# Fitting a minibinder to a DUF3887 protein

An arginine on a strand stands out in the binding site of our target, a DUF3887 domain-containing protein, where methionines and aromatic residues otherwise abound.

Target sequence: MKKIILSLFVLLSLSNFTQEKYQVEVEPAVKLNQSILLDYNSQIEKEVSRIYSKEEMFGMMNKMMNGFSATSDIKNDKNQMKELMESFFGEDYFSKMLDTMYKYYKIDIEKIDYINENKAYVKVKLGFPVNTDEMSIDKIFERSGEMMDKMDKAFKKKTGKTMEEYSKSISENDEKAMKKYFKIASEIQIEMMDQELERITKNGKYVGRKEILEANKKNGKWVIENPNFGY

The 83-residue starting minibinder: MKDALVIEEFDDDDDDDEDDPSDRRKVVEVLFEIIIALLEKLKKKKFSNPKKEKRLFVLLFQLSKFLFILMMLLFGSDDDDDD

Here is the predicted structure of the unmutated complex.
């Protein structure tokens, strides 16, 4: 488990998102005046915002959650991950988690390269704020104690009991009470995550990646049709 | 195929070698399996030690968060012809 968690962090890379404006390149054979170029840039900006919108991200995450169930060695043909998480954390867990995390998702255009009259390539940076110490497995376990203490304080404020006291009062077979317990705890965790993300966005580094998008002009308008969200 | 890879080298100092897409998928699949195992452990009969139960729940939430981050950042390209 600890080795597997460490391997997951190695896949994420640190990057700085310091973008004042993006580069625009127009191939020599393409002749555009400045007003047309600004209009084209604006259309591409809107398309990038659309394809990485919260709505599109929600759809993509649903597909990935279903797709991973189908490709794993688990031969259960039902989607179990989303249902299992929602059974513990509440029916609205997935949407609440995404709503909160998407606020801190960063999408920057780095470059637009107009190849011909009807085709451009758009280099984008996608990022999410992290504390660099959280990318170390040892530091994550060290911080777990602080997190549990903060959880108990918040849980006691909401319910009159710490998490341990609340759990201890639940009879062994009371599945409804356990579900309520975990739902309250997950809501507190999401609130704590929101506060931490707000704090580290100001001073933290981002993990992220770059992607090259193909934009095509169709019927006089620039469109990005094939973002690779369809797994 | 020649026109997709050869043309699109941006002049950028941030030239990270991307991992093999199948490796990214394997990591996410391992994370799924860990999360499912932890959820099933929490779903079993009540732990006799509520402090251990709380620790497991906190760990599960942190892993869920990293799964969301991975899904938001790593799966945006269609290059999984290596099924």
């Amino acid at each position: 488990m600890k080795k597997i968690i460490l391997s997951l962090f190695v896949l994420l890379s640190l990057s700085n998102f310091t973008q004042e404006k993006y580069q625009v390149e127009v191939e020599p054979a393409v002749k555009l005046n400045q007003s047309i170029l600004l209009d084209y840039n604006s259309q591409i900006e809107k398309e990038v915002s659309r394809i990485y919108s919260k709505e599109e991200m929600f759809g993509m995450m649903n597909k990935m959650m279903n797709g991973f169930s189908a490709t794993s060695d688990i031969k259960n043909d039902k989607n179990q991950m989303k249902e299992l998480m929602e059974s513990f954390f509440g029916e609205d867990y997935f949407s609440k988690m995404l709503d909160t995390m998407y606020k801190y998702y960063k999408i920057d255009i780095e470059k637009i390269d107009y190849i011909n009259e009807n085709k451009a390539y758009v280099k984008v940076k996608l990022g999410f704020p992290v504390n660099t110490d959280e990318m170390s497995i040892d530091k994550i376990f060290e911080r777990s104690g602080e997190m549990m203490d903060k959880m108990d304080k918040a849980f006691k404020k909401k319910t009159g009991k710490t998490m341990e006291e609340y759990s201890k009062s639940i009879s062994e077979n009371d599945e409804k009470a356990m579900k309520k317990y975990f739902k309250i705890a997950s809501e507190i965790q999401i609130e704590m995550m929101d506060q931490e993300l707000e704090r580290i966005t100001k001073n933290g580094k981002y993990v992220g990646r770059k992607e090259i998008l193909e934009a095509n002009k169709k019927n006089g308008k620039w469109v990005i049709e094939n973002p690779n969200f369809g797994y | 195929m020649k026109d997709a890879l050869v043309i699109e080298e941006f002049d950028d100092d941030d030239d990270d070698d991307e991992d093999d897409p199948s490796d990214r998928r394997k990591v996410v699949e391992v994370l799924f399996e860990i999360i499912i195992a932890l959820l099933e452990k929490l779903k079993k009969k009540k732990f006799s030690n509520p402090k251990k139960e709380k620790r497991l729940f906190v760990l599960l939430f942190q892993l869920s968060k990293f799964l969301f981050i991975l899904m938001m950042l790593l799966f945006g390209s269609d290059d999984d012809d290596d099924d």

The binder presents two helices to this site, and each candidate makes one or more swaps in the running best. All structures and binding outcomes here are computed predictions, not measurements.

## 1. V28E/K65L/F75N

Binder V28, in helix 1, rests on target F68. K65, in helix 2, meets target M97 and M193 and forms a salt bridge with E134, while loop residue F75 grazes target M60, R209 and F229. Which way does predicted affinity move with V28E/K65L/F75N?

Sharply downward. The pose shifts: E28 stays on target F68, L65 meets target M101 and M193, and N75 makes only glancing contact. Losing the salt bridge and placing a charge against a ring may both hurt, but their effects cannot be separated.

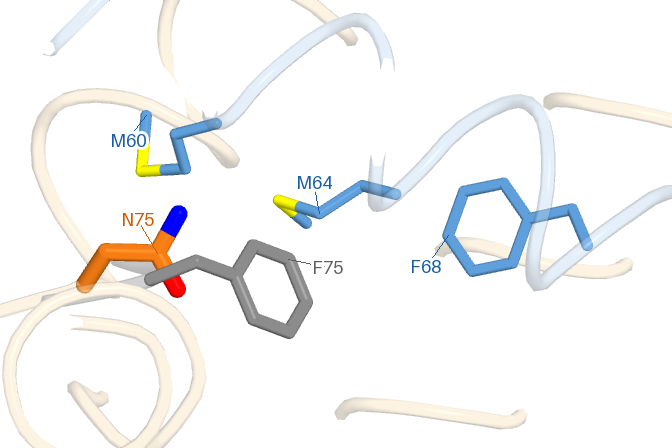
F75N, with the old side chain gray, the new one orange, and target M60, M64 and F68 blue. Only one of the repeated predictions is pictured each time, with dashes for its possible hydrogen bonds; only those that persist from model to model count as bonds in the text.

## 2. L31F/L63K/D80F

Binder L31 in helix 1 and L63 in helix 2 have no lasting target contact, and loop residue D80 brushes target Y231. True or false: L31F/L63K/D80F weakens predicted binding.

True, and by a wide margin. The complex cannot be modelled reliably, so there are no new contacts to explain the drop.

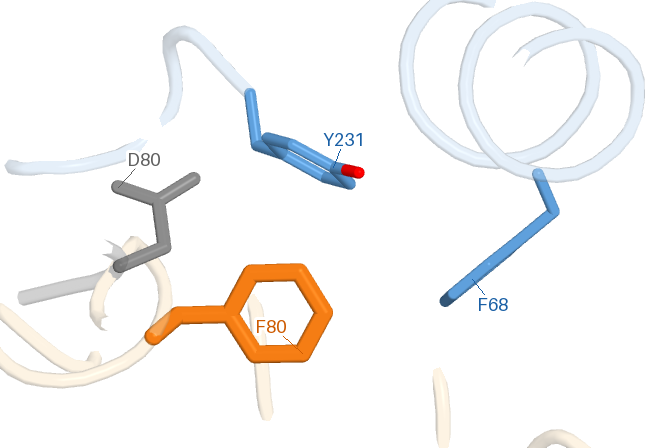
D80F, overlaid on the earlier design's pose, with target F68 and Y231.

## 3. F57L

Binder F57, in helix 2, sits against target F89, F182, A185 and S186. Following F57L, how does the candidate compare with the running best?

It is predicted to bind better, and F57L is carried forward. L57 keeps target F89 and F182 and adds Y181. One turn along, binder F61 leaves target Y93 and gains F89, M151 and A185. The smaller leucine probably preserves hydrophobic contact while giving the neighbouring ring room to settle.

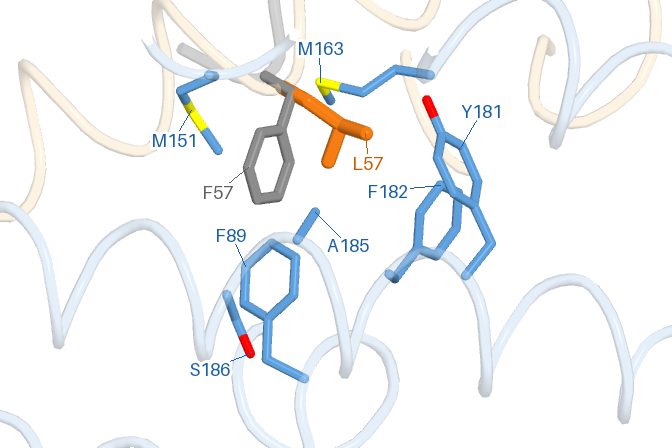
F57L among target F89, Y181, F182, A185 and S186.

## 4. L63I/I69F/L73H

Along binder helix 2, L63 touches target I140, I69 touches target F128 and M135, and L73 meets target V207 while its backbone hydrogen-bonds to R209. Where does modelled affinity go with L63I/I69F/L73H?

It stays about level, and the swaps are left behind. F69 adds target V130 and V207, I63 loosens against target I140, and H73 retains only the backbone bond. Gains and losses may cancel.

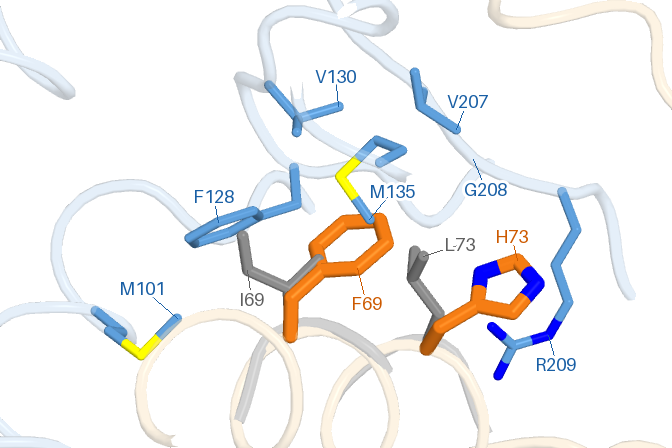
I69F/L73H with target F128, V130, M135, V207 and R209.

## 5. F10E

Binder F10 lies in a loop without a regular target partner. True or false: F10E makes for a weaker binder in the prediction.

False; predicted binding barely shifts, and the running best stands. E10 also finds no partner, which may explain why a charge can replace a ring here.

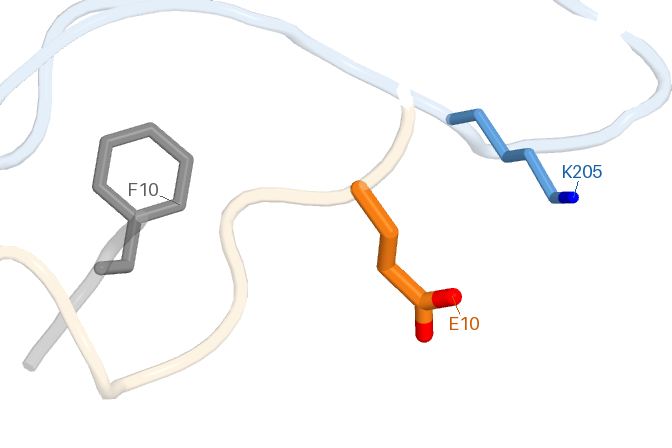
F10E near target K205, with the old binder overlaid on the new pose.

## 6. L39T

Binder L39, in helix 1, nestles against target L84, M85 and F88. After L39T, how does binding compare with the running best?

It is predicted to be worse, so leucine stays. T39 keeps target L84 and F88 but loses M85. Threonine is shorter and carries a hydroxyl, so it probably fills this oily patch less well.

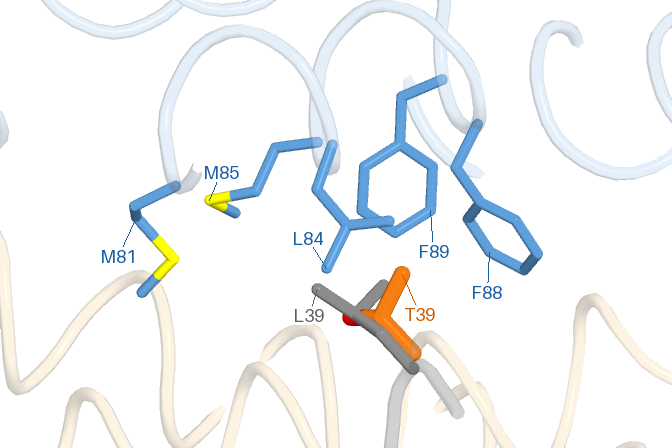
L39T against target L84, M85 and F88.

## 7. E29K/K46G/F61W

Binder E29, in helix 1, lies on target F68, and loop residue K46 has no stable contact. F61, in helix 2, sits among target F89, M151, A185, S186 and Q189. In which direction does E29K/K46G/F61W move computed affinity?

Neither, to any real extent, and the candidate is set aside. In a shifted pose, W61 keeps those neighbours and hydrogen-bonds to target Y93, K29 adds a bond to target T71, and G46 stays free. New hydrogen bonds may gain little when they replace bonds to water.

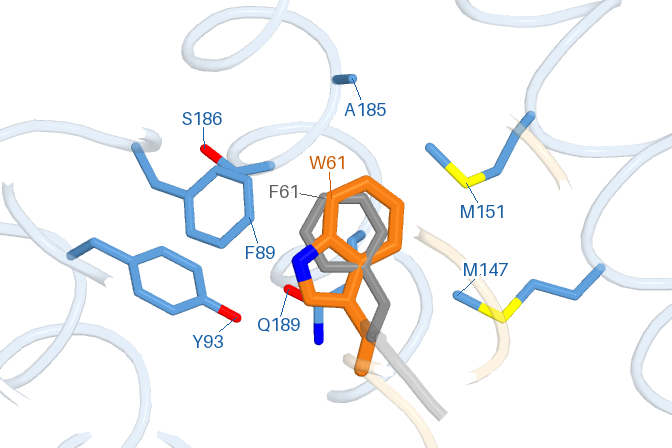
F61W among target F89, Y93, M151 and Q189.

## 8. F32L

Binder F32, in helix 1, contacts target M65, F68 and M81. True or false: F32L lowers predicted affinity.

False; it hardly changes, and this candidate is not kept. L32 holds only target M81, suggesting that the ring's wider reach adds little.

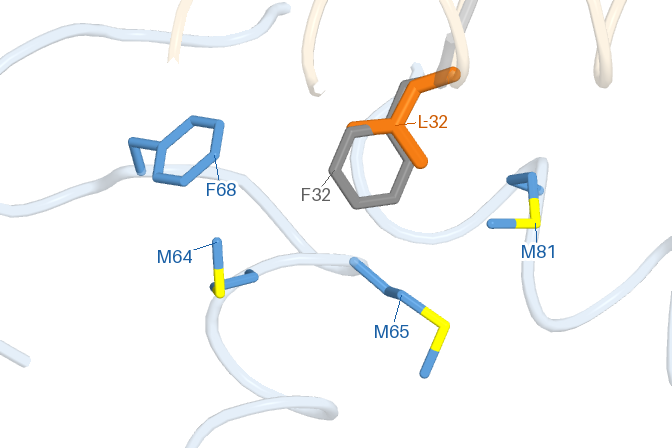
F32L beside target M65, F68 and M81.

## 9. F61Q/L73F/F75G

Binder F61 occupies the pocket around target F89 and M151, and L73 meets target V207 and R209. F75 now lies against target Y52, E56, M57, M60 and Y105, with a backbone bond to R209. Following F61Q/L73F/F75G, how does the candidate fare against the running best?

It is predicted to bind far worse and is dropped. The pose shifts, Q61 contacts only target Q189, and G75 loses both the packing and the bond, although F73 spreads across the target's strands. Removing two well-surrounded rings likely outweighs adding one, but no swap is tested alone.

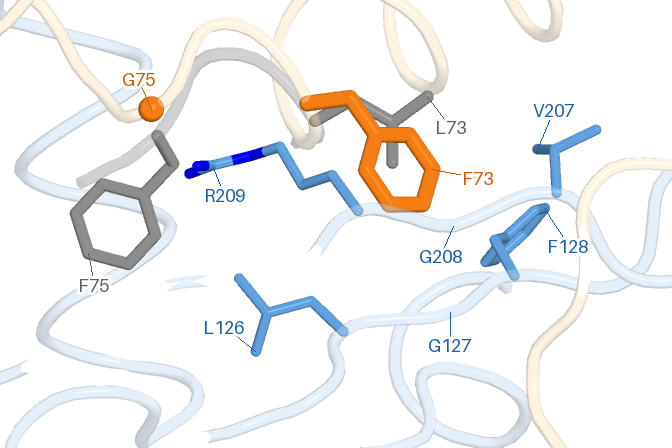
L73F/F75G with target F128, V207 and R209, the old binder overlaid on the new pose.

## 10. F32L/Q62S/S64I

Binder F32 touches target M65, F68 and M81. In helix 2, Q62 contacts target I140 and M147 and hydrogen-bonds to the I140 backbone, while S64 only skims target M85, Y93 and M97. Which way does predicted affinity move with F32L/Q62S/S64I?

Upward, and all three join F57L in the running best. I64 presses against target M85 and Y93, L32 touches target F68 and M81, and S62 retains only light contact. Filling a hydrophobic gap with isoleucine is a plausible cause, since F32L alone is neutral, but S64I is not separated from its companions.

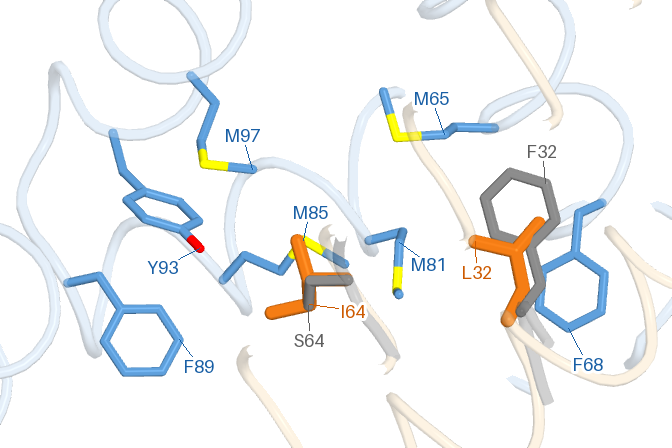
F32L/S64I with target F68, M81, M85 and Y93.

## 11. D12N

In the running best, binder loop residue D12 has no persistent target contact. True or false: D12N weakens modelled binding.

False; it is much the same, and D12 stays. N12 is equally unattached, so this charge seems to matter little.

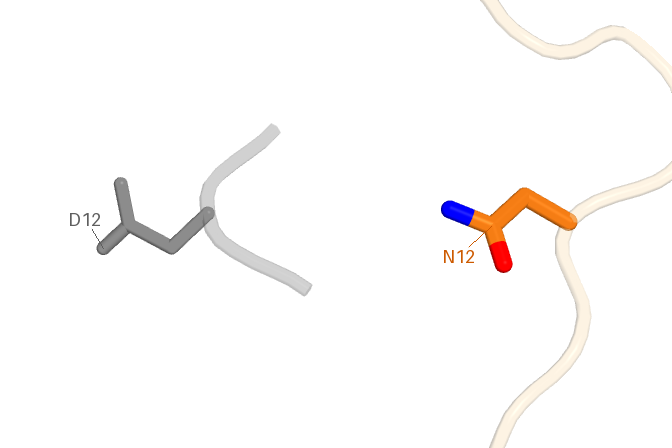
D12N, with the old binder overlaid on the new pose and no target residue close enough to draw.

## 12. K54Q/M72F/D80L

In binder helix 2, K54 lies along target M148 and M163 and forms salt bridges with D152 and E164, while M72 reaches target M57, M61, M101, Y105 and F128. Binder D80 grazes target G230 and Y231. With K54Q/M72F/D80L, how does the candidate compare with the running best?

It is expected to bind comparably and is not adopted. Q54 trades the salt bridges for a bond to the target M148 backbone. F72 exchanges target M61 for L98 and Y102, and L80 finds target M60 and M64. Added hydrophobic contact may offset the lost charge pairs.

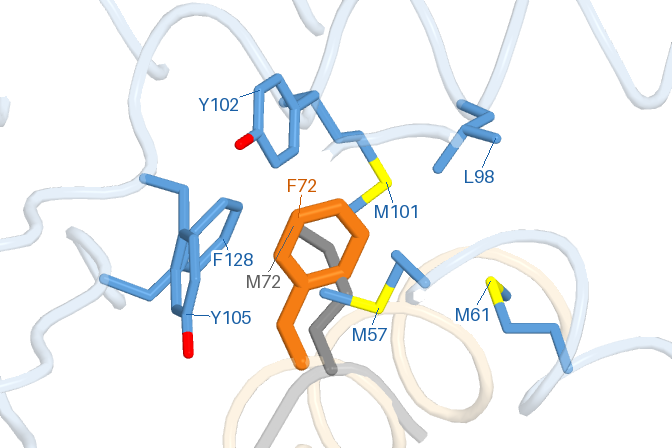
M72F among target M57, L98, M101, Y102, Y105 and F128.

## 13. D11V

Binder D11, another loop residue, makes no lasting contact with the target. Where does computed affinity go with D11V?

Nowhere much, so the running best holds. V11 stays unengaged too, presumably leaving its hydrophobic surface nothing to cover.

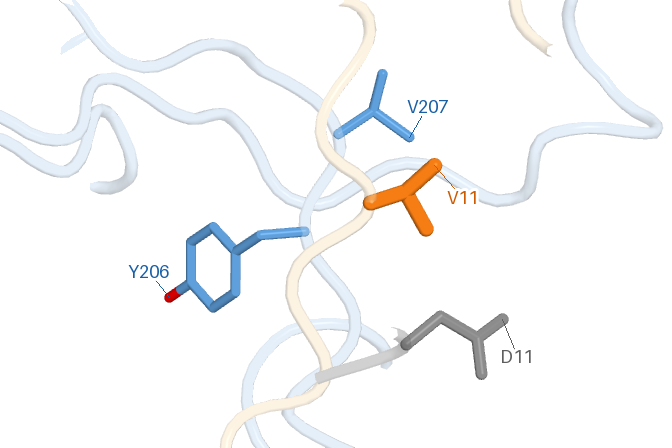
D11V near target Y206 and V207, with the old binder overlaid on the new pose.

## 14. D12N/P21N/K54Q

Binder D12 and helix 1 residue P21 lack regular partners, while K54 pairs with target D152 and E164. True or false: D12N/P21N/K54Q reduces predicted binding.

False; it scarcely moves, and none of the swaps is kept. N12 and N21 remain free. Q54 still lies along target M148 and M163 and hydrogen-bonds to D152, suggesting that a long polar side chain can serve without a charge.

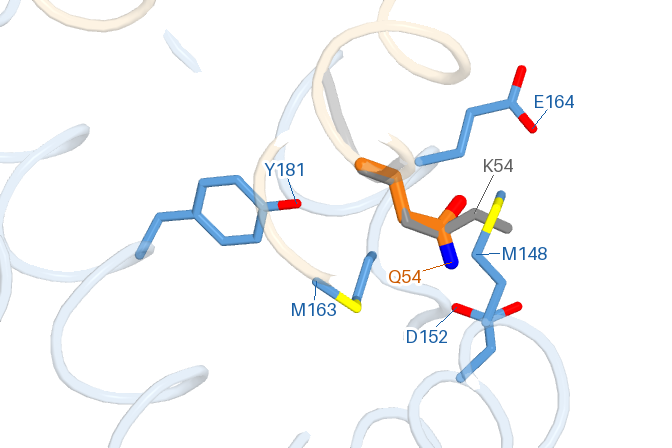
K54Q with target M148, D152, M163 and E164.

## 15. E8D/P50L/S62D

Binder loop residue E8 brushes target V207. P50, early in helix 2, rests on target E164 and K168, and S62 lightly touches target I140 and M147. Following E8D/P50L/S62D, how does binding compare with the running best?

It is predicted to be weaker, and the candidate is discarded. D8 loses contact, L50 moves to target S167, and D62 forms a salt bridge with target R143. The pose shifts, and binder K51, E53 and K54 each lose a contact. That disturbance may cost more than the new bridge supplies, though which swap causes it is unclear.

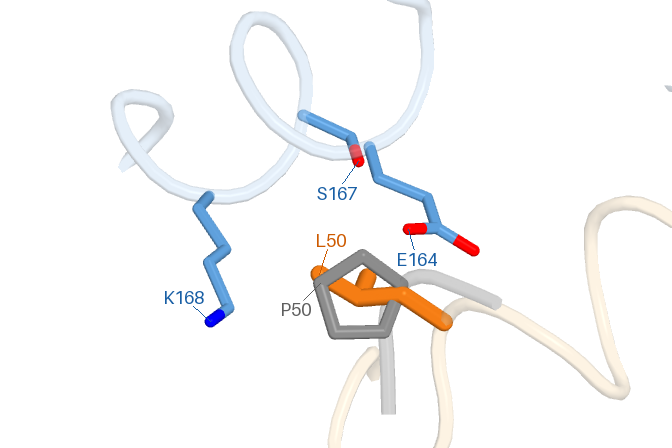
P50L beside target E164, S167 and K168.

## 16. L31V

Binder L31, in helix 1, now leans on target I137. In which direction does L31V move predicted affinity?

It essentially stays put, and leucine is retained. The shorter V31 no longer holds target I137, so that contact appears dispensable.

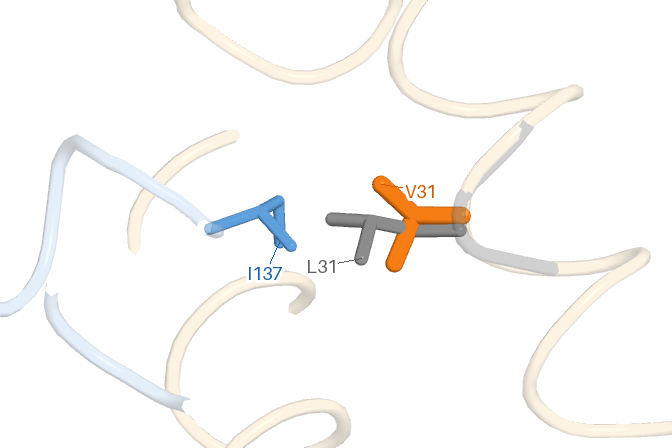
L31V next to target I137.

## 17. E8D/F66M/M71Y

Binder E8 skims target V207. In helix 2, F66 covers target M135, I137 and I140, and M71 meets target M61 and M64. True or false: E8D/F66M/M71Y is expected to weaken binding.

False; modelled binding is similar, and the running best is unchanged. D8 has no partner, M66 gives up target I140, and Y71 adds target M65. Both helix positions seem to accept either methionine or a ring.

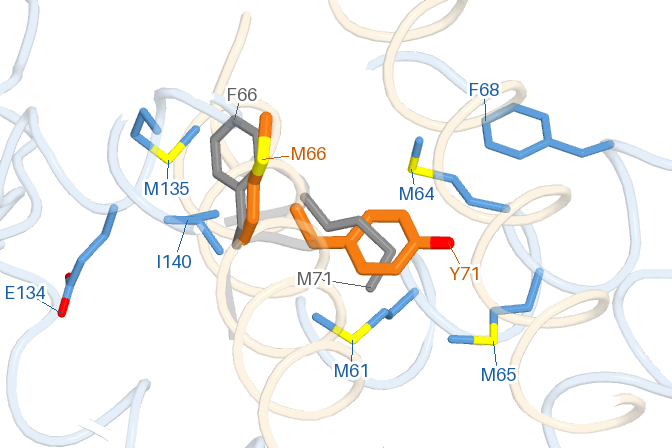
F66M/M71Y with target M61, M64, M65, M135 and I140.

## 18. L5Q/E53G/S62T

Binder loop residue L5 has no settled contact. In helix 2, E53 hydrogen-bonds to target S167, and S62 grazes target I140 and M147. After L5Q/E53G/S62T, how does the candidate stand against the running best?

It is predicted to bind about as well and is not carried forward. Q5 and G53 have no partners, and T62 only brushes the target. The lost hydrogen bond apparently contributes little.

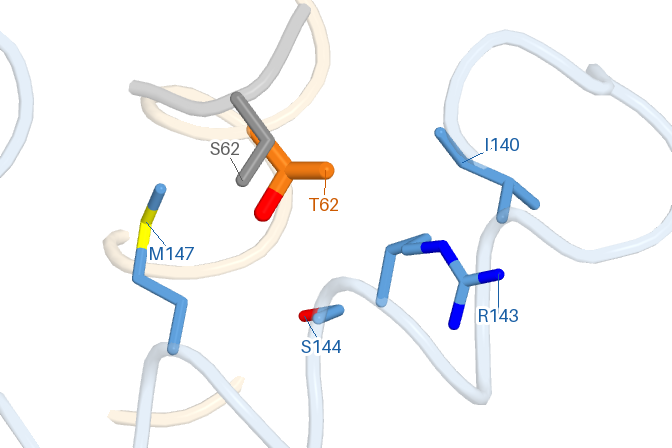
S62T near target I140, R143, S144 and M147.

## The resulting design

The overall best carries F32L/F57L/Q62S/S64I, from candidates 3 and 10. It is predicted to bind far better than the start, with a confidently modelled interface.

Final sequence: MKDALVIEEFDDDDDDDEDDPSDRRKVVEVLLEIIIALLEKLKKKKFSNPKKEKRLLVLLFSLIKFLFILMMLLFGSDDDDDD

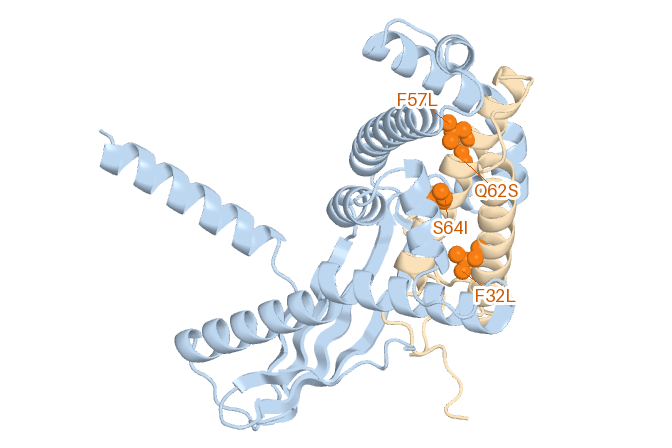
The final complex, with the target pale blue, the binder pale orange and the side chains that differ from the start as orange spheres.

## What this target wants

The predictions favor a long hydrophobic face with side chains sized to their pockets. On binder helix 1, leucine beats threonine at position 39, against target L84, M85 and F88. On helix 2, leucine beats phenylalanine at 57, beside an aromatic residue at 61. Isoleucine at 64 is favored in combination with serine at 62 and leucine at 32.

Farther along, binder F68, I69 and M72 cover target methionines and aromatics, although binder F68 is never varied. Binder F75 lies against target Y52, M57 and Y105, and the backbone at binder positions 73, 75 and 76 hydrogen-bonds to the strand arginine, target R209.

Swaps at binder loop positions 10 to 12 barely affect predicted binding, and extra polar contacts are no guarantee of a gain. On the evidence of combined swaps only, the predictions favor keeping binder K65 paired with target E134, leaving the start of helix 2 seated, and avoiding L31F/L63K/D80F. Above all, they favor keeping hydrophobic bulk at binder positions 39, 61 and 75, and avoiding small or polar replacements there.